# Fitting a minibinder to a Branchiibius polyketide cyclase

The target is a polyketide cyclase from Branchiibius, possibly just one domain of the protein. Its binding site spans several strands, nearby loops and a helix.

Target sequence: MADKPTPNNLQAEIEVDAPPEKVWALVSDLPAMARWSPQTFKTFLRGSGKGAKMININKAGWRIWPTTSMIKDFEPNTRLMFKVRENKARWSYDLEPLDGGSRTKIVETRDVSGGTSGISHFLIDKFFGGNSKFESVLQTDMNKTLQRIKTEVEAS

Starting minibinder, 66 residues: EAAKEIVKSAKMFVATLDEEERKEVAKSLEKYAEEIKKKINSKEELFSYFILLLMIYLLKFYPKKN

Structure prediction before any mutation:
Amino acid sequence: MADKPTPNNLQAEIEVDAPPEKVWALVSDLPAMARWSPQTFKTFLRGSGKGAKMININKAGWRIWPTTSMIKDFEPNTRLMFKVRENKARWSYDLEPLDGGSRTKIVETRDVSGGTSGISHFLIDKFFGGNSKFESVLQTDMNKTLQRIKTEVEAS
Amino acid sequence: EAAKEIVKSAKMFVATLDEEERKEVAKSLEKYAEEIKKKINSKEELFSYFILLLMIYLLKFYPKKN
Repeated sequence: MADKPTPNNLQAEIEVDAPPEKVWALVSDLPAMARWSPQTFKTFLRGSGKGAKMININKAGWRIWPTTSMIKDFEPNTRLMFKVRENKARWSYDLEPLDGGSRTKIVETRDVSGGTSGISHFLIDKFFGGNSKFESVLQTDMNKTLQRIKTEVEAS
Repeated sequence: EAAKEIVKSAKMFVATLDEEERKEVAKSLEKYAEEIKKKINSKEELFSYFILLLMIYLLKFYPKKN
């Protein structure tokens, strides 16, 4: 094995029995993200839409850390993307209409192709036991996020 | 060494916030720090508590960018 762990992009998807407009109403309500994001404790939002600043207090078990993000894409019923300043990760939620628009496919992506900071690497090693375990936990949390979105949208 | 990276990361975060944002975030972190102070049972929880105290200190005292 010649490599050092390189961060991998991660993706999850789910199909929701609701039109994209209904899914978007939940996903785009960024201050309420803590309700379905297992890693979000509290969100402060400054501005709206593309260019808005999002301040998150993140939580994973006993771990808590703040981040700042900028909303880079805010396309109603279609796409939300924000970039986390501290670790350079790009999180996106793409909504694809299915069955003539009666249902929606949500694709959640974490793109780290631009790299991550050294502090991120240290914290991953100390708190998660390495990058591979960290990415496994993230994949699980991404799936949980999508399931929570599905449950909330379909129950409303 | 690890502490230096954490302090650097915390300073970078605080530098992105204006005075009003710093007050709001500090208030939220202070409430959480009071809660976990009563429940600290492990080295990991103590470490998290010290990071919270560092962040709160920086939010209150770290120089604001023009």

The structures here are computed, and every effect on binding comes from a calculation rather than an experiment.

Binder helix 1 runs from target Ile119 and Phe122 toward Arg85. Helix 2 crosses the strands at target Phe44, Arg46 and Ile55, while helix 3 meets target Trp62. Each candidate makes one or two swaps in the binder and is compared with the parent sequence, the best design so far.

## The strands and the neighboring helix

What happens when Glu21 goes to Asp?

Result: The swap is predicted to be neutral, and the parent sequence stays. Glu21 forms salt bridges with target Arg46 and Lys53. The shorter Asp loses Lys53 but keeps the Arg46 bridge and a contact with target Ile55, which appears to suffice.

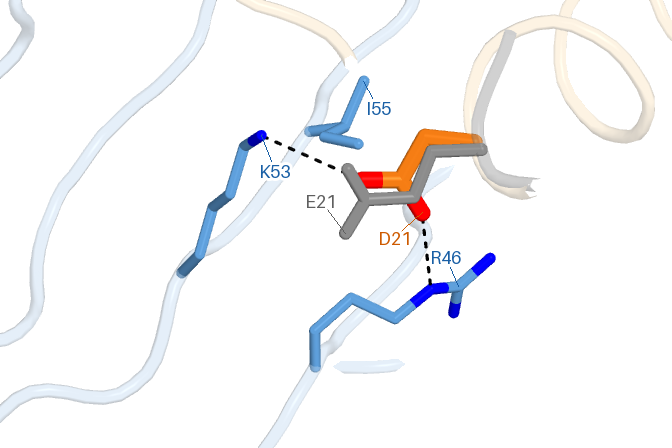
Glu21 to Asp beside target Arg46, Lys53 and Ile55, with the old side chain gray, the new one orange and target residues blue. The close-ups each come from a single predicted structure, whose polar contacts are dashed; the text counts only contacts that most of the models share.

How do Met12 to Trp and Val25 to Tyr fare together?

Result: This pair is predicted to be deleterious and is dropped. In the parent sequence, the Met12 backbone hydrogen-bonds to target Arg85, and Val25 rests on target Phe44. The candidate cannot be placed reliably, so crowding by either larger ring is only a guess.

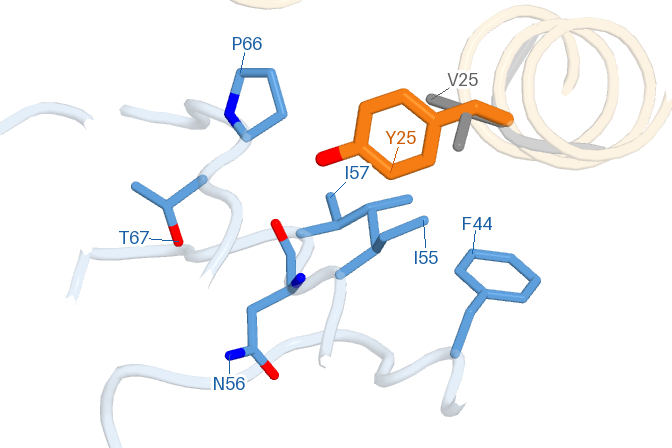
Val25 to Tyr, overlaid on the parent's pose, near target Phe44, Ile55, Ile57 and Pro66.

What about Ser9 to Phe with Leu17 to Trp?

Result: The candidate is predicted to be neutral and is not kept. Ser9 only grazes target Ile119, whereas Phe nestles against target Trp65, Phe122, Leu123 and Phe127. Trp17 leaves target Ile55 for Pro66, Thr68 and a hydrogen bond to Glu86. The binder shifts, and its Phe13 loses target Ile55 and Thr68, so gains and losses may cancel.

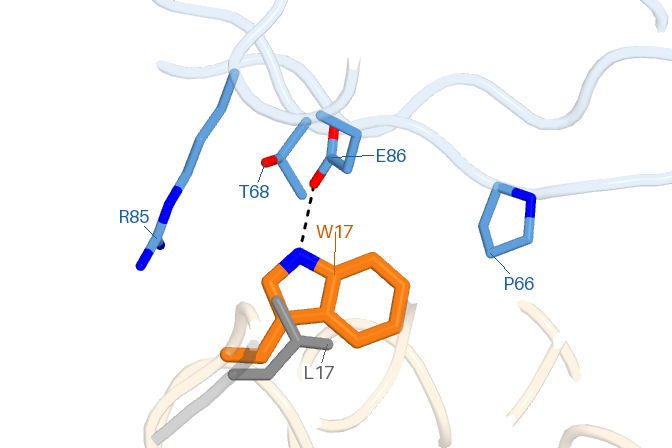
Leu17 to Trp, with the old binder overlaid on the new pose, near target Pro66, Thr68, Arg85 and Glu86.

What comes of Ile6 to Val with Ser9 to Arg?

Result: Predicted to be beneficial, this pair gives a new parent sequence. Position 6 only brushes the target helix before and after. Arg9 lies against target Ile119, which Ser hardly reached. Its length plausibly fills a gap, though the two swaps cannot be credited separately.

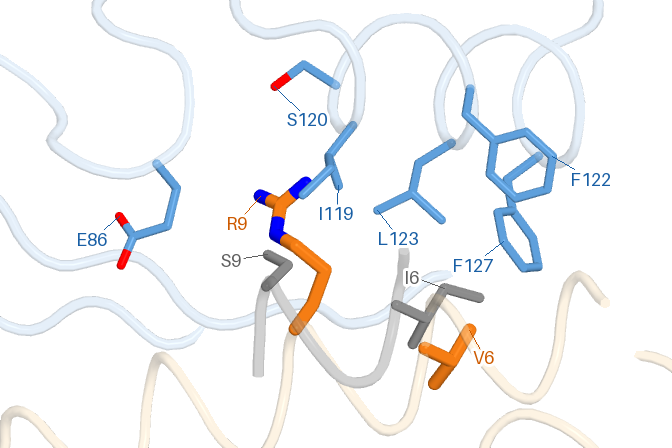
Ser9 to Arg and Ile6 to Val, near target Glu86, Ile119, Phe122 and Leu123.

## The basic patch and the margins

How does the binder take Glu21 to Leu with Phe47 to Lys?

Result: The combination is predicted to be harmful and is discarded. Leu21 still touches target Arg46 and Ile55, but without a charge it cannot form salt bridges. Lys47 gives up Phe's contact with target Phe127. Either loss could matter.

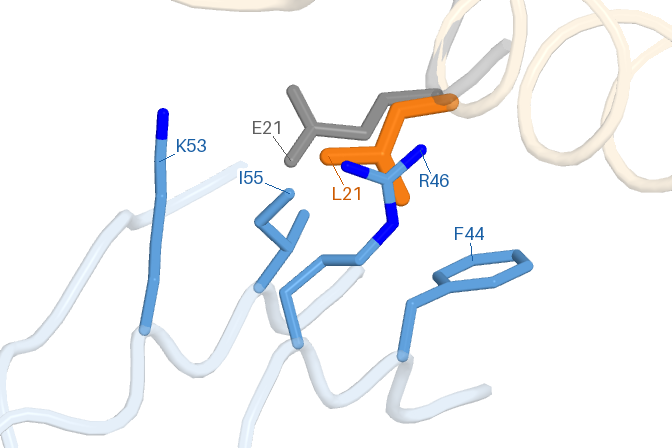
Glu21 to Leu among target Phe44, Arg46, Lys53 and Ile55.

What do Thr16 to Gly and Lys31 to Glu do?

Result: They are predicted to be helpful, and both carry forward. Gly16 keeps the backbone hydrogen bond to target Lys53 while shedding Thr's contact with Arg85. Position 31 makes no lasting target contact either way. Elsewhere, binder Ala2, Lys8 and Arg9 gain target Lys126, Ile119 and Glu86, respectively, so helix 1 may be settling more closely.

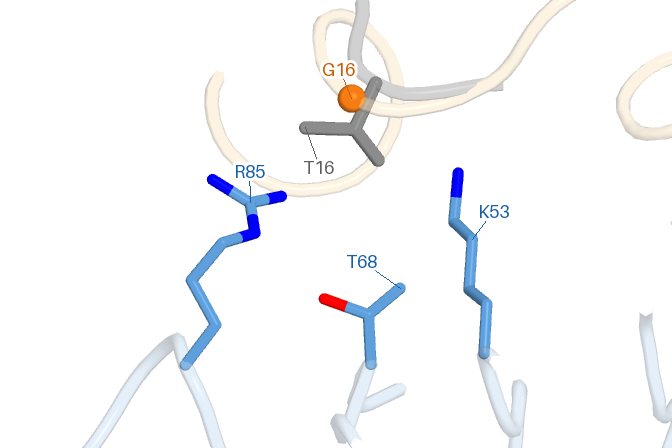
Thr16 to Gly near target Lys53, Thr68 and Arg85.

Does Glu1 to Phe make a difference?

Result: It is predicted to be harmless, with no gain to keep. Glu1 just skims target Phe122, and the new ring finds no stable partner. Binder Ala2 also loses target Lys126, at little apparent cost.

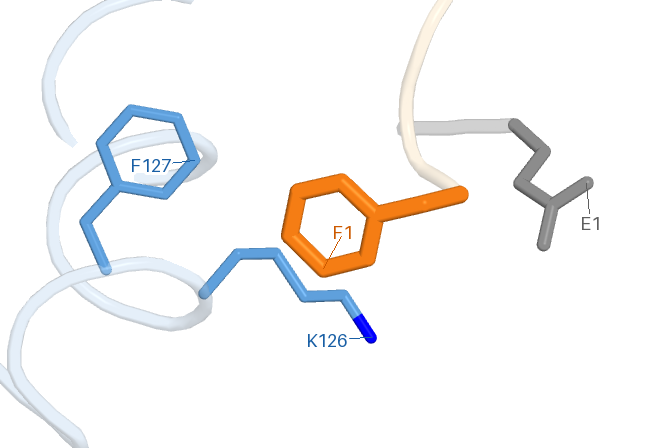
Glu1 to Phe, with the old binder overlaid on the new pose, near target Lys126 and Phe127.

## Helix 1 and the strand surface

What follows from Arg9 to Leu with Phe13 to Trp?

Result: The effect is predicted to be neutral, so the parent sequence stands. Leu9 keeps Arg's current contacts with target Glu86 and Leu123 and adds Ile119. Like Phe, Trp13 covers target Ile55 and Pro66, and it adds Ile57 and hydrogen bonds to Thr68 and the Thr67 backbone. Binder Met12 loses target Glu86, but the contacts do not fully explain why nothing is gained.

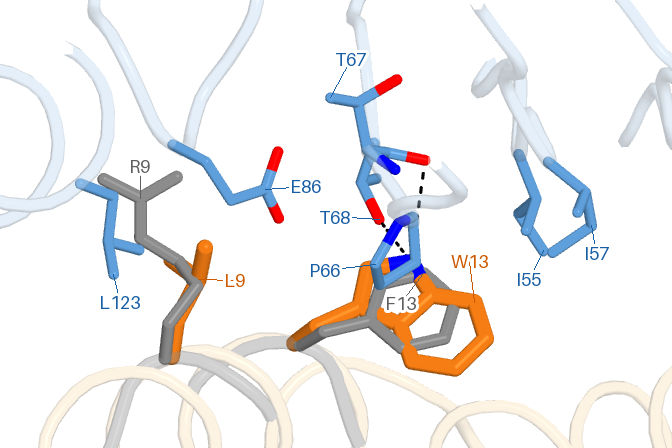
Phe13 to Trp and Arg9 to Leu, near target Ile55, Ile57, Pro66, Thr67, Thr68, Glu86 and Leu123.

And Glu21 to Leu on its own?

Result: The swap is predicted to be deleterious and is set aside. The salt bridge to target Lys53 disappears, and a new one from binder Glu20 to target Arg46 does not make up for it. Since Asp was tolerated here, negative charge seems to matter more than length.

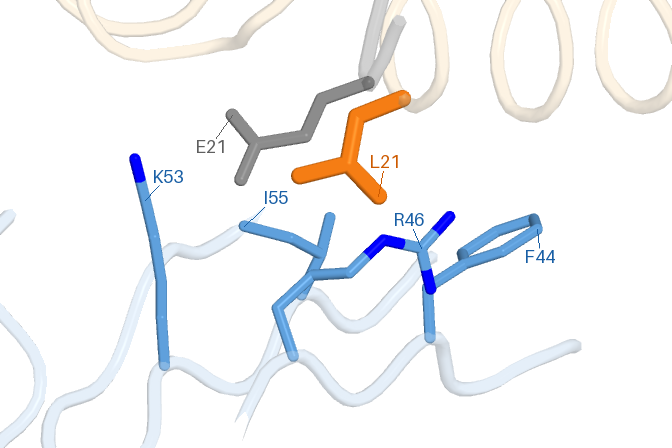
Glu21 to Leu beside target Phe44, Arg46, Lys53 and Ile55.

## Around the target helix

How do Glu1 to Met and Phe47 to Asn compare with the parent sequence?

Result: Together they are predicted to be neutral, and neither is adopted. Met1, like Glu, hardly meets target Phe122. Asn47 loses the aromatic contact with target Phe127, which suggests that this contact is dispensable.

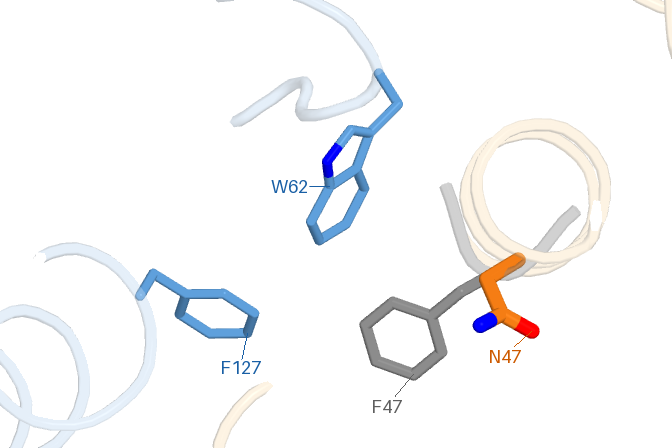
Phe47 to Asn near target Trp62 and Phe127.

What does Lys8 to Phe bring?

Result: This swap is predicted to be harmful, so Lys stays. Both side chains lean on target Ile119. With Phe, binder Glu5 gains target Leu123, but binder Arg9 and Met12 both lose target Glu86. The rigid ring may nudge helix 1 away from that loop.

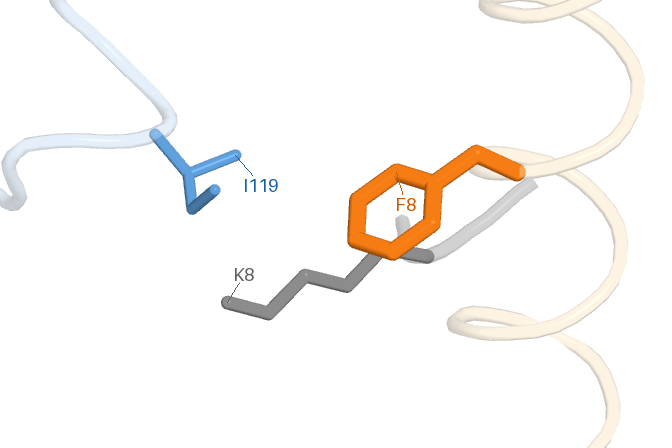
Lys8 to Phe beside target Ile119.

## The loop at target Arg85 and Glu86

What happens with Leu17 to Lys and Phe47 to Met?

Result: The candidate is predicted to be deleterious and goes no further. Lys17 leaves hydrophobic target Ile55 and forms a salt bridge with Glu86, but also lands near Arg85, a like charge. Met47 trades target Phe127 for Trp62, and the whole binder shifts. Repulsion and displacement could both contribute, though neither swap is tested alone.

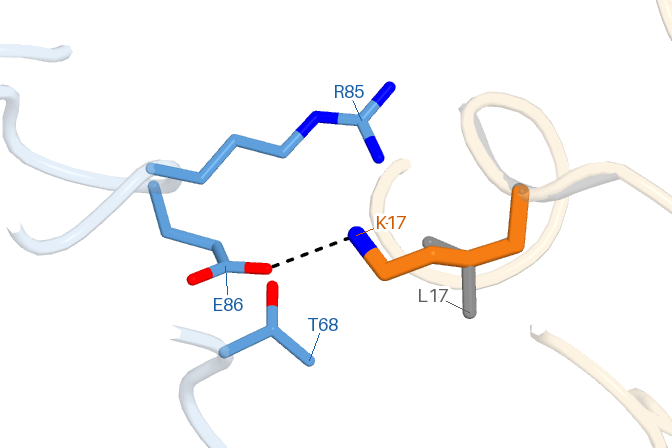
Leu17 to Lys, with the old binder overlaid on the new pose, near target Thr68, Arg85 and Glu86.

How about Met12 to Tyr with Ala15 to Ser?

Result: The pair is predicted to be beneficial and joins the parent sequence. Tyr12 preserves Met's backbone hydrogen bond to target Arg85 and its contact with Glu86, and now also lies against Arg85. Ser15 hydrogen-bonds to that same arginine, where Ala made no lasting contact. An aromatic ring and a hydroxyl both suit arginine, so either may help.

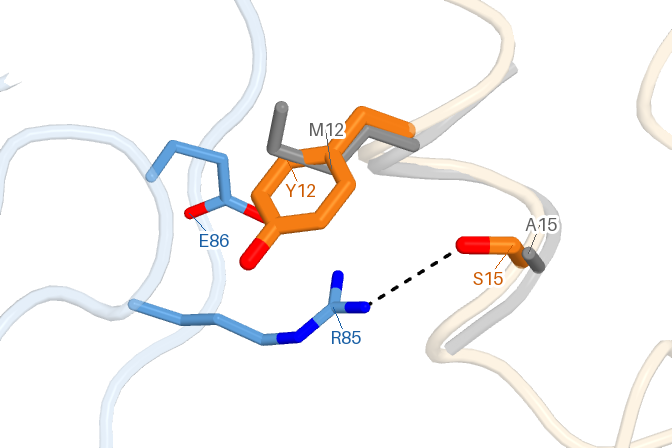
Met12 to Tyr and Ala15 to Ser beside target Arg85 and Glu86.

What is the effect of Tyr12 to Phe with Val25 to Glu?

Result: The combination is predicted to be strongly deleterious and is rejected. Phe removes the hydroxyl from the ring beside target Arg85 and Glu86, while Glu puts a charge where Val met target Phe44. Burying that charge seems the likelier problem, but with no trustworthy model of the complex, the cause stays uncertain.

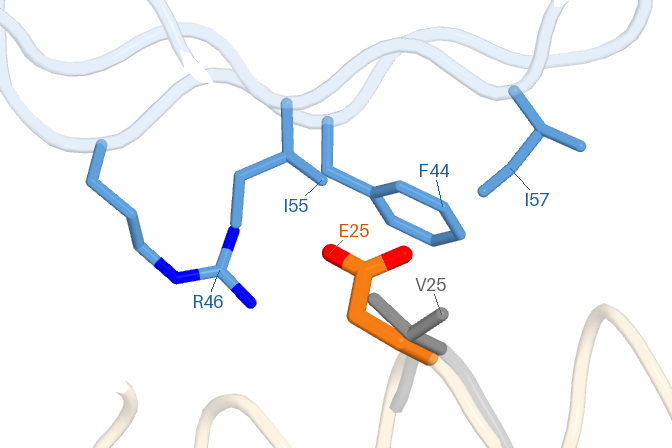
Val25 to Glu, overlaid on the parent's pose, near target Phe44, Arg46, Ile55 and Ile57.

## The target's exposed phenylalanines

Does Glu5 to Ala change anything?

Result: The swap is predicted to be harmless but no better, and Glu remains. Ala touches target Phe122 as Glu does, so the acidic tip seems to add little.

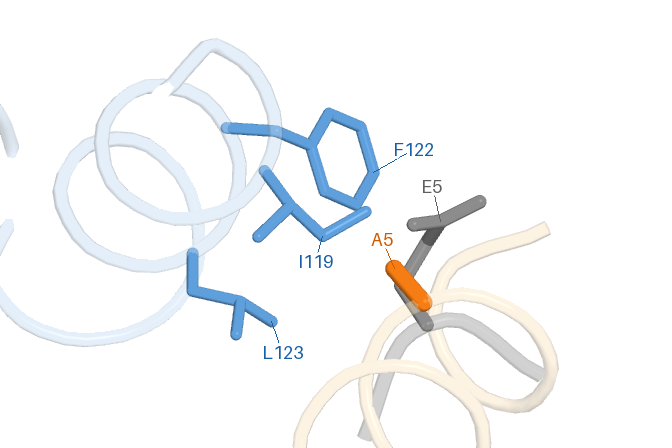
Glu5 to Ala near target Ile119, Phe122 and Leu123.

What does Ser28 to Val do?

Result: It is predicted to be helpful and is kept. Ser touches only target Phe44, while Val also reaches Phe41, Lys42 and Ile57. A branched, nonpolar side chain probably fills this largely hydrophobic spot better than a small hydroxyl does. Binder Ala2 also picks up target Phe122.

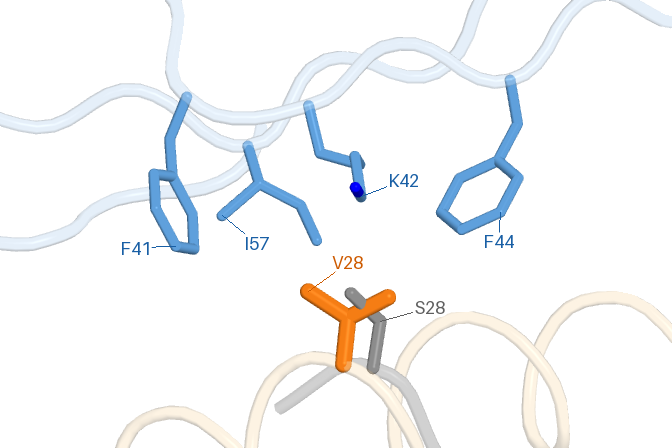
Ser28 to Val among target Phe41, Lys42, Phe44 and Ile57.

## What this target wants

The best design combines Ile6 to Val, Ser9 to Arg, Met12 to Tyr, Ala15 to Ser, Thr16 to Gly, Ser28 to Val and Lys31 to Glu. It is predicted to be far better than the start, with a confidently modelled interface.

Final sequence: EAAKEVVKRAKYFVSGLDEEERKEVAKVLEEYAEEIKKKINSKEELFSYFILLLMIYLLKFYPKKN

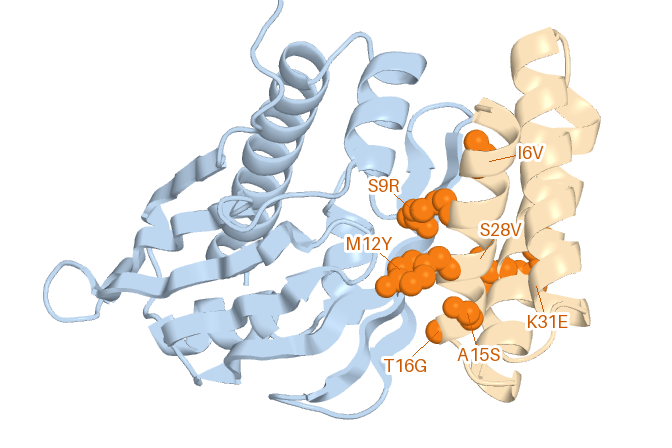
The final complex, with the target pale blue, the binder pale orange and side chains that differ from the start as orange spheres.

The predictions favor hydrophobic cover for the target's strands: an aromatic at binder position 13 over target Ile55 and Pro66, Leu17 on Ile55, and compact Val25 and Val28 around Phe44. They also favor an acid at binder position 21, facing target Arg46 and Lys53.

Along helix 1, the favored set is Lys8, a long side chain at 9, Tyr12 and Ser15 beside target Arg85, and Gly16, whose backbone meets target Lys53. Most of these arrived in pairs, so their individual worth is uncertain. Binder positions 1, 5 and 47 look tolerant. Binder Ile36, Lys39, Glu45 and Ser48 surround target Trp62 but were never varied.

The clearest swaps to avoid are Leu at 21 and Phe at 8. On evidence from paired swaps only, the predictions also discourage a positive charge at 17 and a bulky or charged side chain at 25.